Substitutions in an antibody Fv designed against TusA

The target is the sulfurtransferase TusA from Burkholderiales.

Target sequence: MEFQKEVDASGLNCPLPILRAKKALAEMQSGEVLHIIATDPGSARDFSAFAKQTGNELIESREEGKTFHFLMRRR

Starting antibody Fv: VH: QVQLVQSGAEVKKPGASVKVSCKAFGYTFTEFLIHWVRQAPGQGLEWVGWIVPSSGKTNYAQKFQGRVTMTRDTSISTAYMELSRLRSDDTAVYYCARKDAEEPGWAIWGQGTMVTVSS VL: DIQMTQSPSSVSASVGDRVTIACRASESISDDLNWYQQRPGKAPQLLIYAADTLASGVPSRFSGSGSGTDFTLTINSLQPEDFATYYCQQSWRSTRTFGGGTKLEIK

Modelled complex:
């Protein structure tokens, strides 16, 4: 899937991956897609909750090895 | 101490392949992406791609798609970049790099590997 | 891909001078702009990230500014060790791109 911005949040622990994604989404236009790379173990739960709380759409959530990949559409 | 140590210089003929290694020290290898960047003599920096060490997932610059393969061996904390069907304009220093632990930007660079392609 | 244009391609200056290097992105990258210094024969070193934030250990004579498409790197009171090539790099997209570089030569 095509995306417009990437945030590499690897090596960061909760809540920093969410904070970096939030900053990035605020800088994006509605409908644009953010790719987030994270390694914090709680990331899948955190990004699912973040999407629900903010209305940004969680298009994809994958765990590959110990790395998480999220695609979020800016509301 | 966090560092990336690369394999030694290579001399290759056109049409051959080269595989450069990048061994990580002082951190959990699977926690950070490894980027590859090259620099032809007297020229600027050119991003080649990245690899996610935990999964092997890659992203390559379009220019290199089809000729570059990035891999890793997590048991020895080593990333590899292989470039095939070499030509003289592939002569360059190849670097691996990693982002800072807490901030964006690539604070950690390997020492570079000179690859010379000549007949 | 996002094109990064640096100017000038080279500059000649004296110790103590103030030098300004420009970087322009072909589309908005907000503040996702990094600056690297590369001394001859060495790997690049991170100077500035997020357009204006100094990396650890970087002297305060370096500063960055800009947002969107237009960015600058400024060196106040140029020192002999600042003789190097400077590159901007966008980190907005997964496909990273660099400016063409600015070679700083000491008169």
């Amino acid at each position: 899937m095509e995306f417009q911005k990437e945030v590499d949040a690897s090596g960061l622990n909760c809540p920093l991956p969410i904070l970096r994604a939030k900053k990035a989404l605020a800088e994006m236009q509605s409908g644009e897609v953010l790719h987030i790379i994270a390694t914090d173990p709680g990331s899948a739960r955190d990004f699912s909750a973040f999407a629900k709380q903010t209305g940004n759409e969680l298009i994809e959530s994958r765990e590959e090895g110990k790395t998480f990949h999220f695609l979020m559409r800016r509301r | 101490q966090v560092q990336l140590v690369q394999s030694g210089a290579e001399v290759k003929k056109p049409g051959a392949s080269v595989k450069v290694s990048c061994k990580a020290f002082g951190y959990t290898f699977t926690e950070f992406l490894i980027h590859w960047v090259r620099q032809a003599p007297g020229q600027g920096l050119e991003w080649v791609g990245w690899i996610v060490p935990s999964s092997g997932k890659t992203n390559y610059a379009q220019k290199f798609q089809g000729r570059v393969t990035m891999t890793r061996d997590t048991s020895i904390s080593t990333a590899y970049m292989e470039l095939s069907r070499l030509r003289s304009d592939d002569t360059a220093v190849y670097y691996c790099a990693r982002k800072d632990a807490e901030e964006p930007g690539w604070a950690i660079w390997g020492q570079g590997t000179m690859v010379t392609v000549s007949s | 891909d996002i094109q990064m244009t640096q100017s000038p391609s080279s500059v000649s200056a004296s110790v103590g001078d103030r030098v300004t290097i420009a970087c322009r992105a072909s589309e908005s990258i907000s503040d996702d702009l990094n600056w690297y210094q590369q001394r001859p024969g060495k790997a690049p070193q991170l100077l500035i990230y997020a357009a204006d934030t100094l990396a650890s250990g970087v002297p305060s004579r370096f500063s960055g500014s800009g947002s969107g498409t237009d960015f600058t790197l400024t060196i106040n009171s140029l020192q002999p060790e600042d003789f190097a090539t400077y590159y901007c790099q966008q980190s907005w997209r997964s496909t990273r791109t660099f400016g063409g570089g600015t070679k700083l030569e000491i008169k």

All structures here are computed, and the effect of each sequence change is inferred from a prediction rather than measured.

Our first mutant combines H:K99→R, L:R93→K and L:R96→K, and its predicted effect is positive. (H: and L: mark the antibody's heavy and light chains, target residues have no prefix, and each chain is numbered sequentially.) In CDR-H3, the lysine rests against D8 and S10 and hydrogen bonds to the S10 backbone. Arginine adds a salt bridge to D8, bonds to the D8 backbone and the S10 side chain, and reaches L12. Position L:93 stays marginal, while L:96 gives up a salt bridge to E6. Arginine's broad array of hydrogen bond donors is the likeliest source of the gain, though it is not tested alone. All three substitutions carry forward.

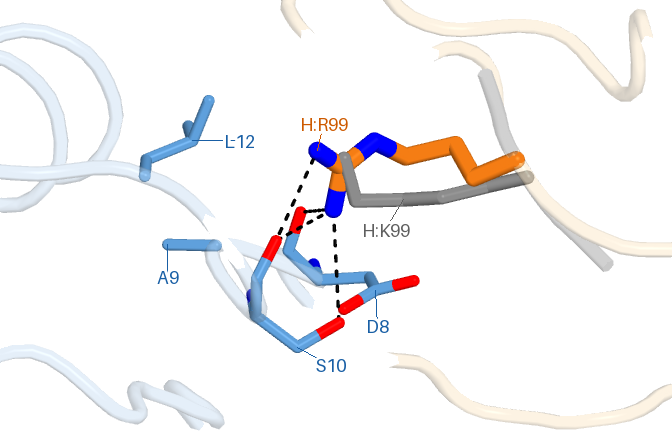
H:K99→R beside D8, A9, S10 and L12, with the old side chain in gray, the new one in orange and target residues in blue. Here and below, any dashes link polar atoms that lie close in one sampled model; the discussion ignores those that don't recur across predictions.

Next we pair the reversal H:R99→K with L:W92→F, and predicted affinity falls sharply. Lysine loses the salt bridge to D8. In CDR-L3, the tryptophan lies across K5, E27 and M28 and hydrogen bonds to the Q4 backbone. Phenylalanine, smaller and without a ring NH, keeps only the K5 contact and the backbone pairing with E6. Either loss could matter, and a salt bridge gained between L:K96 and E6 does not compensate.

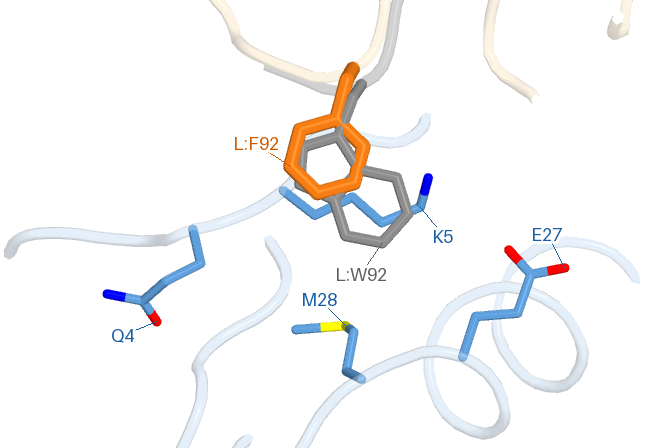
L:W92→F with target residues Q4, K5, E27 and M28.

The combination of H:K57→R and H:R99→F is strongly disfavored by the calculation. The antibody can no longer be placed reliably, so we have no new contacts to read. Phenylalanine cannot reproduce the polar bonds of H:R99 to D8 and S10, which makes it a suspect, but this mutant cannot separate it from the change at H:57, next to H69.

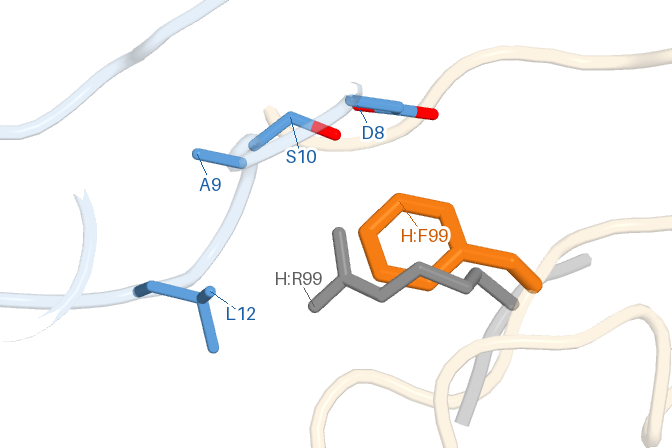
H:R99→F near the target's D8, S10 and L12.

With H:F32→G and L:S91→T, the predicted effect is strongly negative, and the binding mode is again uncertain. In the best design so far, the H:F32 ring in CDR-H1 covers S10 and G11, while L:S91 only grazes E6. Glycine removes that cover and may loosen the loop, although the added branch of threonine could also contribute.

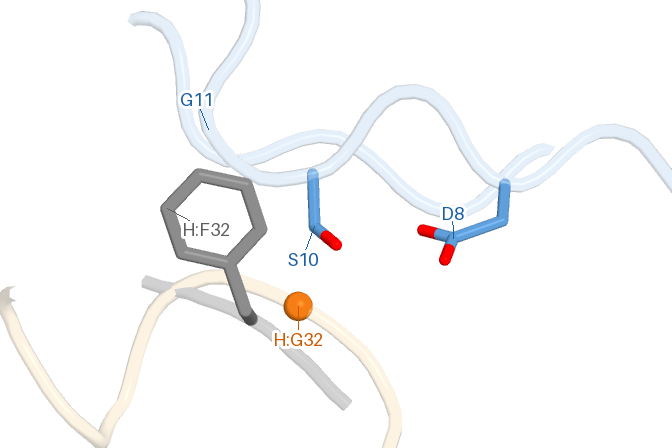
H:F32→G alongside D8, S10 and G11 of the target.

Now take H:K57→R by itself: predicted affinity rises. The lysine in CDR-H2 simply leans on H69. Arginine keeps that contact, hydrogen bonds to H69 and forms a salt bridge with E64, apparently because its flat, charged tip can serve both neighbors at once. Here the credit belongs to one substitution, which also points to H:R99→F as the trouble in the earlier pair. H:R57 joins the best design so far.

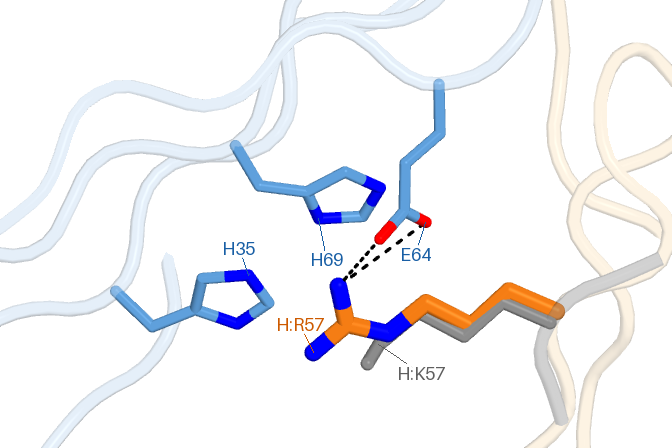
H:K57→R among target residues H35, E64 and H69.

A mutant carrying H:S54→K and L:D31→E is computed to be highly unfavorable. The small H:S54 sits against K66 and hydrogen bonds to T67, so lysine would remove its hydroxyl and bring a positive charge toward K66. L:D31 pairs with K23 but also lies near E27, where a longer acid might meet more repulsion. No dependable structure emerges, so both explanations remain inferences.

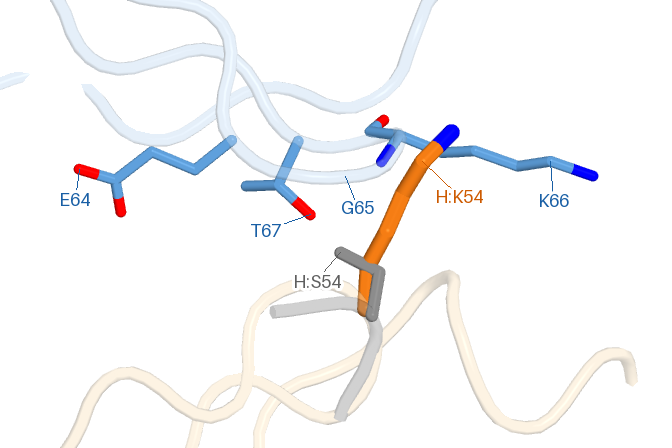
H:S54→K, overlaid on the earlier design's pose, with E64, G65, K66 and T67.

When H:T30→S comes together with H:R99→Y, predicted affinity falls steeply. The calculation does not settle on a complex. Since H:T30 only skims T39 and T67, suspicion rests on the tyrosine, which has a hydroxyl to offer but no positive charge for D8.

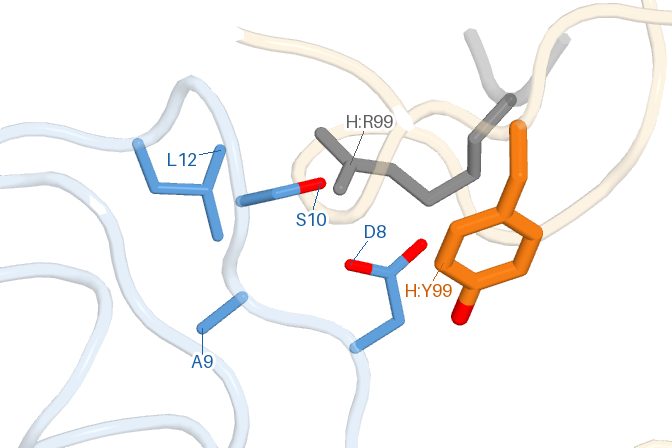
H:R99→Y, superimposed on the earlier design's pose, near D8, S10 and L12.

We turn to H:W50→Y with H:A101→G, which is favored by the calculation. Like tryptophan, tyrosine lies against E6 and hydrogen bonds to it, though the contact with I37 goes. Position H:101 hardly meets the target in either form, but its neighbor H:E102 now settles against L12 and L16, perhaps because glycine lets CDR-H3 adjust. The gain comes even though L:S94 loses its hydrogen bond to E6 and H:R99 now lies near the like charge of R20. We cannot divide the credit, and both substitutions enter the best design so far.

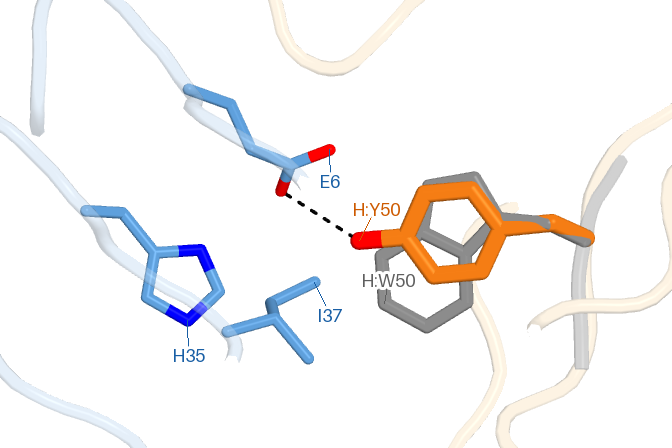
H:W50→Y with the target's E6, H35 and I37.

For H:Y50→W, H:E102→D and L:W92→F together, the predicted effect is large and negative. The restored tryptophan touches I37 but does not engage E6. Aspartate gains a salt bridge to R20 while giving up L12 and L16. Phenylalanine once more loses Q4, E27 and M28. Both mutants containing L:F92 fare badly, which suggests that the larger ring matters, although neither isolates it.

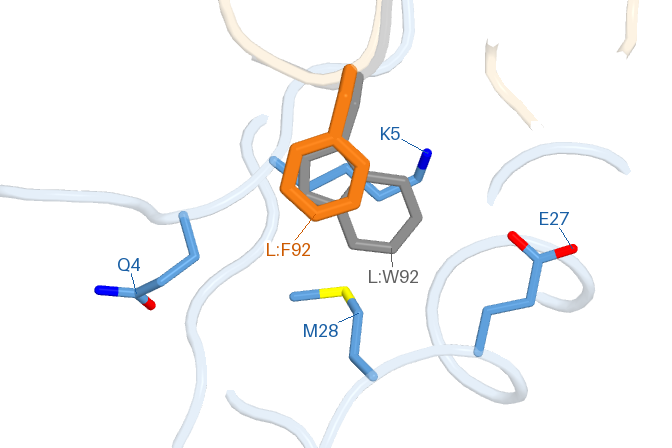
L:W92→F shown against Q4, K5, E27 and M28.

The single reversal L:K93→R leaves predicted affinity essentially unchanged. Either side chain only brushes Q4 and E6, and small contact gains elsewhere make no evident difference. The benefit in our first mutant therefore probably comes from its other substitutions. We keep L:K93.

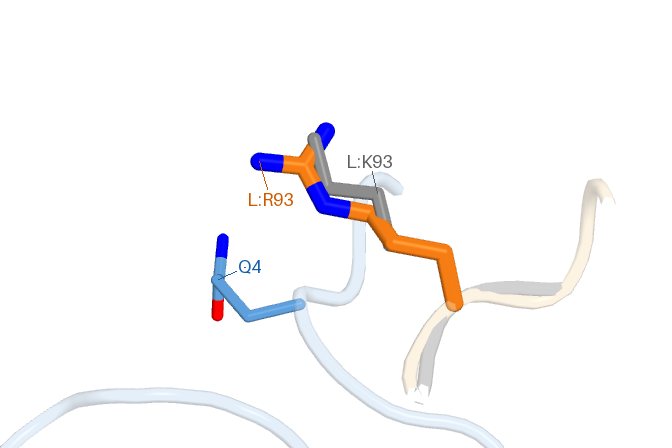
L:K93→R next to target residue Q4.

Combining H:Y50→W, H:S55→D and H:R99→K is computed to be very unfavorable. The predicted arrangement is too uncertain to inspect, so we reason from the old contacts. H:S55 lies against E64, where aspartate would set one acid beside another. The mutant also replaces the arginine that holds D8 and S10 and the tyrosine that meets E6, and any of these changes may contribute.

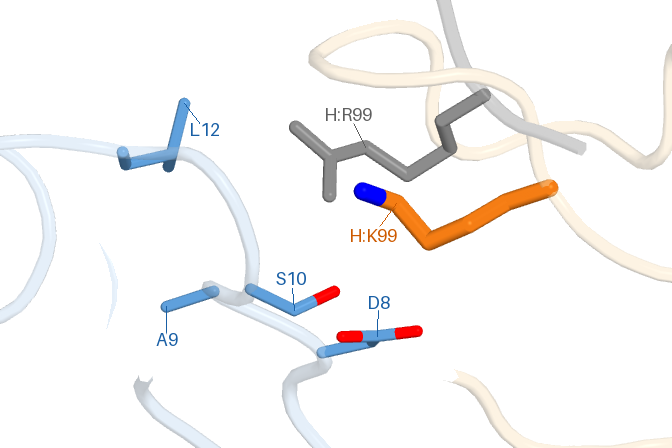
H:R99→K beside the target's D8, S10 and L12.

With L:D31→W and L:K96→Y, predicted affinity falls. In the best design so far, L:D31 forms a salt bridge with K23, and L:K96 by now forms one with E6. Tryptophan makes only glancing contact with K23 and E27, while tyrosine offers E6 a neutral hydrogen bond. L:S94 also loses its contacts with F3 and E6. Trading matched charges for aromatic bulk seems a poor exchange here.

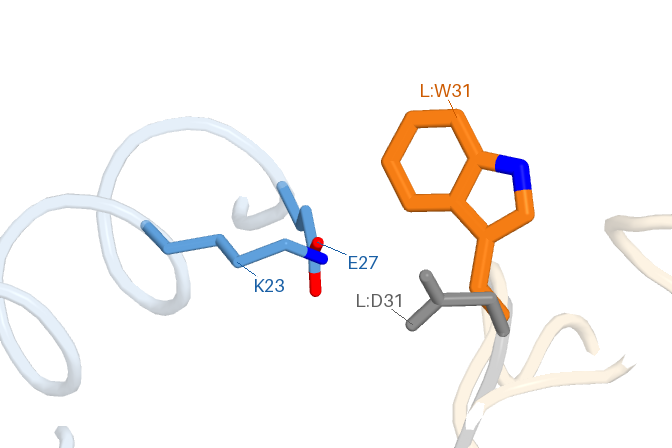
L:D31→W with K23 and E27 of the target.

The mutant with H:F32→R, H:R99→Y and L:K96→E is heavily disfavored by the calculation. It yields no trustworthy complex, but chemistry suggests why. The ring over G11 is gone, D8 loses its positive partner, and E6 would face a negative charge where it had a lysine.

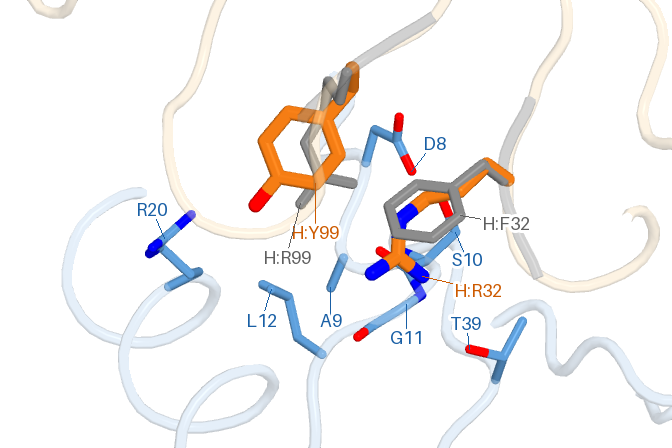
H:R99→Y and H:F32→R, placed on the earlier design's pose, with D8, S10, G11, L12, R20 and T39.

Consider H:Y50→R on its own: the predicted effect is strongly negative. Arginine makes a salt bridge to E6, but the tyrosine ring's snug contact with that residue disappears. The rest of CDR-H2 also shifts its contacts. H:V52 leaves T67 for I37 and H69, H:S54 leaves K66, and H:S55 takes over the hydrogen bond to H69 from H:R57. A new salt bridge apparently cannot repay the loss of the ring and the disturbance around it.

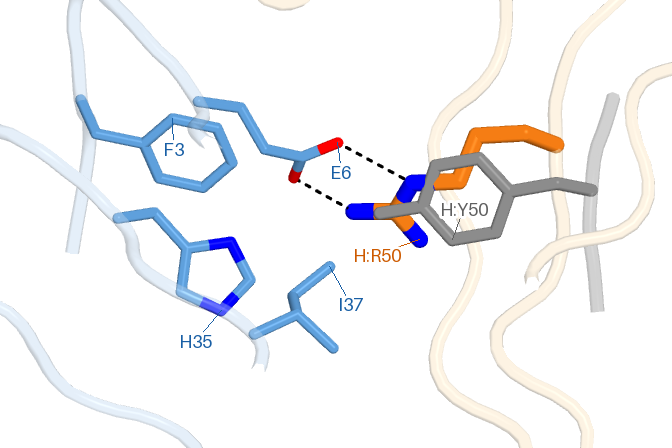
H:Y50→R among target residues F3, E6, H35 and I37.

Changing H:F32→H, H:L33→H and H:Y50→V at once makes predicted affinity fall a long way. The antibody's position becomes unclear. Histidines put polar rings where phenylalanine covers G11 and leucine fits against D8 and I37, and valine cannot hydrogen bond to E6 through its side chain. Poorer packing is a plausible cause, but we cannot assign it to one site.

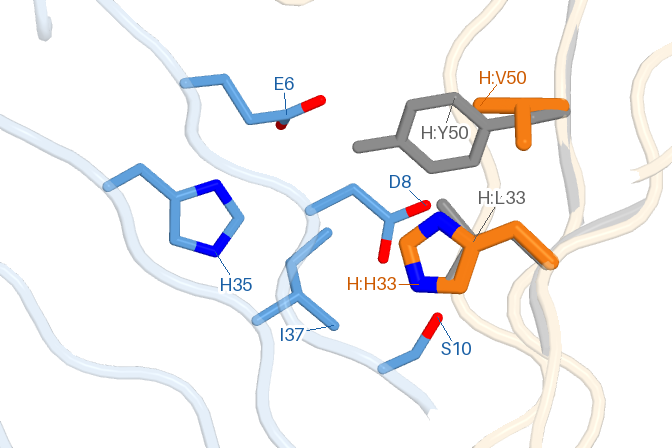
H:L33→H and H:Y50→V, overlaid on the earlier design's pose, with E6, D8, S10, H35 and I37.

The lone substitution H:T30→Y is computed to be about neutral. Threonine sits at the fringe of T39, K66 and T67, and tyrosine makes fuller contact with K66. Resting on a flexible lysine at the edge of the site may simply be worth little. The best design so far retains threonine.

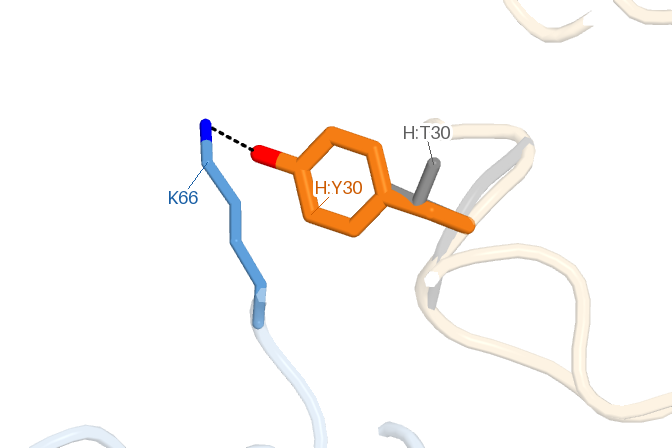
H:T30→Y beside the target's K66.

H:V52→G, also alone, is strongly disfavored by the calculation. Valine nestles against T67, whereas glycine has no consistent contact with the target. Nearby, H:S54 exchanges its packing against K66 for a hydrogen bond to that residue's backbone. These modest changes do not fully explain so large an effect, and valine may also help hold CDR-H2 in shape.

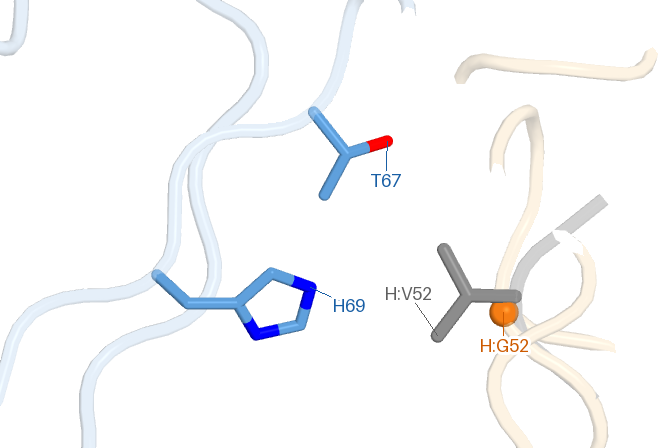
H:V52→G with target residues T67 and H69.

For H:R99→N with L:S94→D, predicted affinity falls markedly. Asparagine still hydrogen bonds to D8, but the salt bridge and the bonds to S10 are lost, and H:E102 comes away from L12 and L16. Aspartate keeps the serine's contacts with F3 and E6 while placing a negative charge beside E6. Both changes probably weaken the match to this acidic strand.

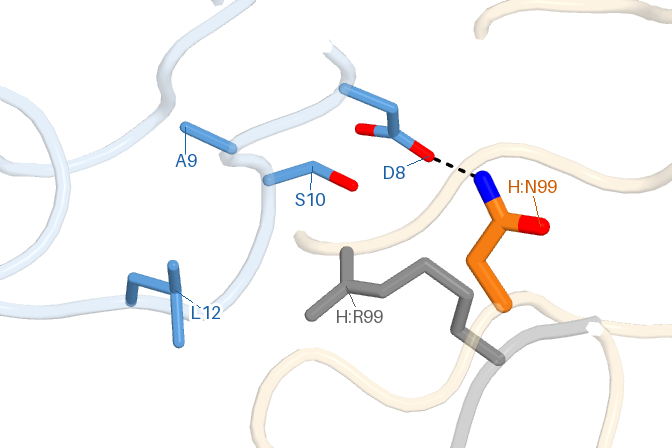
H:R99→N near D8, A9, S10 and L12.

The best design overall thus carries H:W50→Y, H:K57→R, H:K99→R, H:A101→G, L:R93→K and L:R96→K. It is computed to be far more favorable than the start, and its interface is predicted with confidence.

Its sequence is: VH: QVQLVQSGAEVKKPGASVKVSCKAFGYTFTEFLIHWVRQAPGQGLEWVGYIVPSSGRTNYAQKFQGRVTMTRDTSISTAYMELSRLRSDDTAVYYCARRDGEEPGWAIWGQGTMVTVSS VL: DIQMTQSPSSVSASVGDRVTIACRASESISDDLNWYQQRPGKAPQLLIYAADTLASGVPSRFSGSGSGTDFTLTINSLQPEDFATYYCQQSWKSTKTFGGGTKLEIK

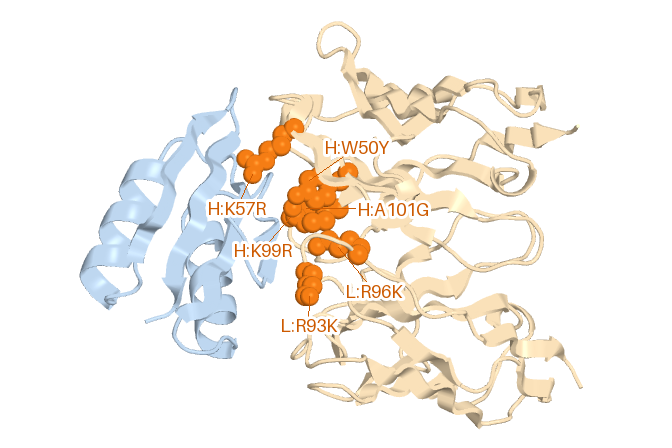
The whole final complex, with the target in pale blue, the antibody in pale orange and side chains that differ from the start as orange spheres.

So what does TusA want from a binder? The predictions favor positive side chains facing its acidic strand residues, especially ones that can also hydrogen bond to a neighbor. Arginine at H:57, spanning E64 and H69, is the cleanest example. Arginine at H:99 serves D8 and S10, and every mutant that replaces it does far worse, though always with other changes present. Around E6, the favored design has tyrosine at H:50, lysine at L:96 and a small, neutral serine at L:94.

The predictions also favor close-fitting side chains around these polar contacts, notably valine at H:52 against T67. Combined substitutions lend less direct support to tryptophan at L:92 across K5, E27 and M28, to phenylalanine and leucine at H:32 and H:33, and to glycine at H:101 with H:E102 against L12 and L16. The same goes for serine at H:54 bonding to T67 and aspartate at L:31 facing K23.

By these calculations, the things to avoid are stripping a packed side chain down to glycine, placing acids beside E6 or E64, swapping charged partners for aromatic rings, and gaining a salt bridge at the cost of existing packing, as with arginine at H:50. At the edge of the interface, the single changes tried at H:30 and L:93 make little predicted difference.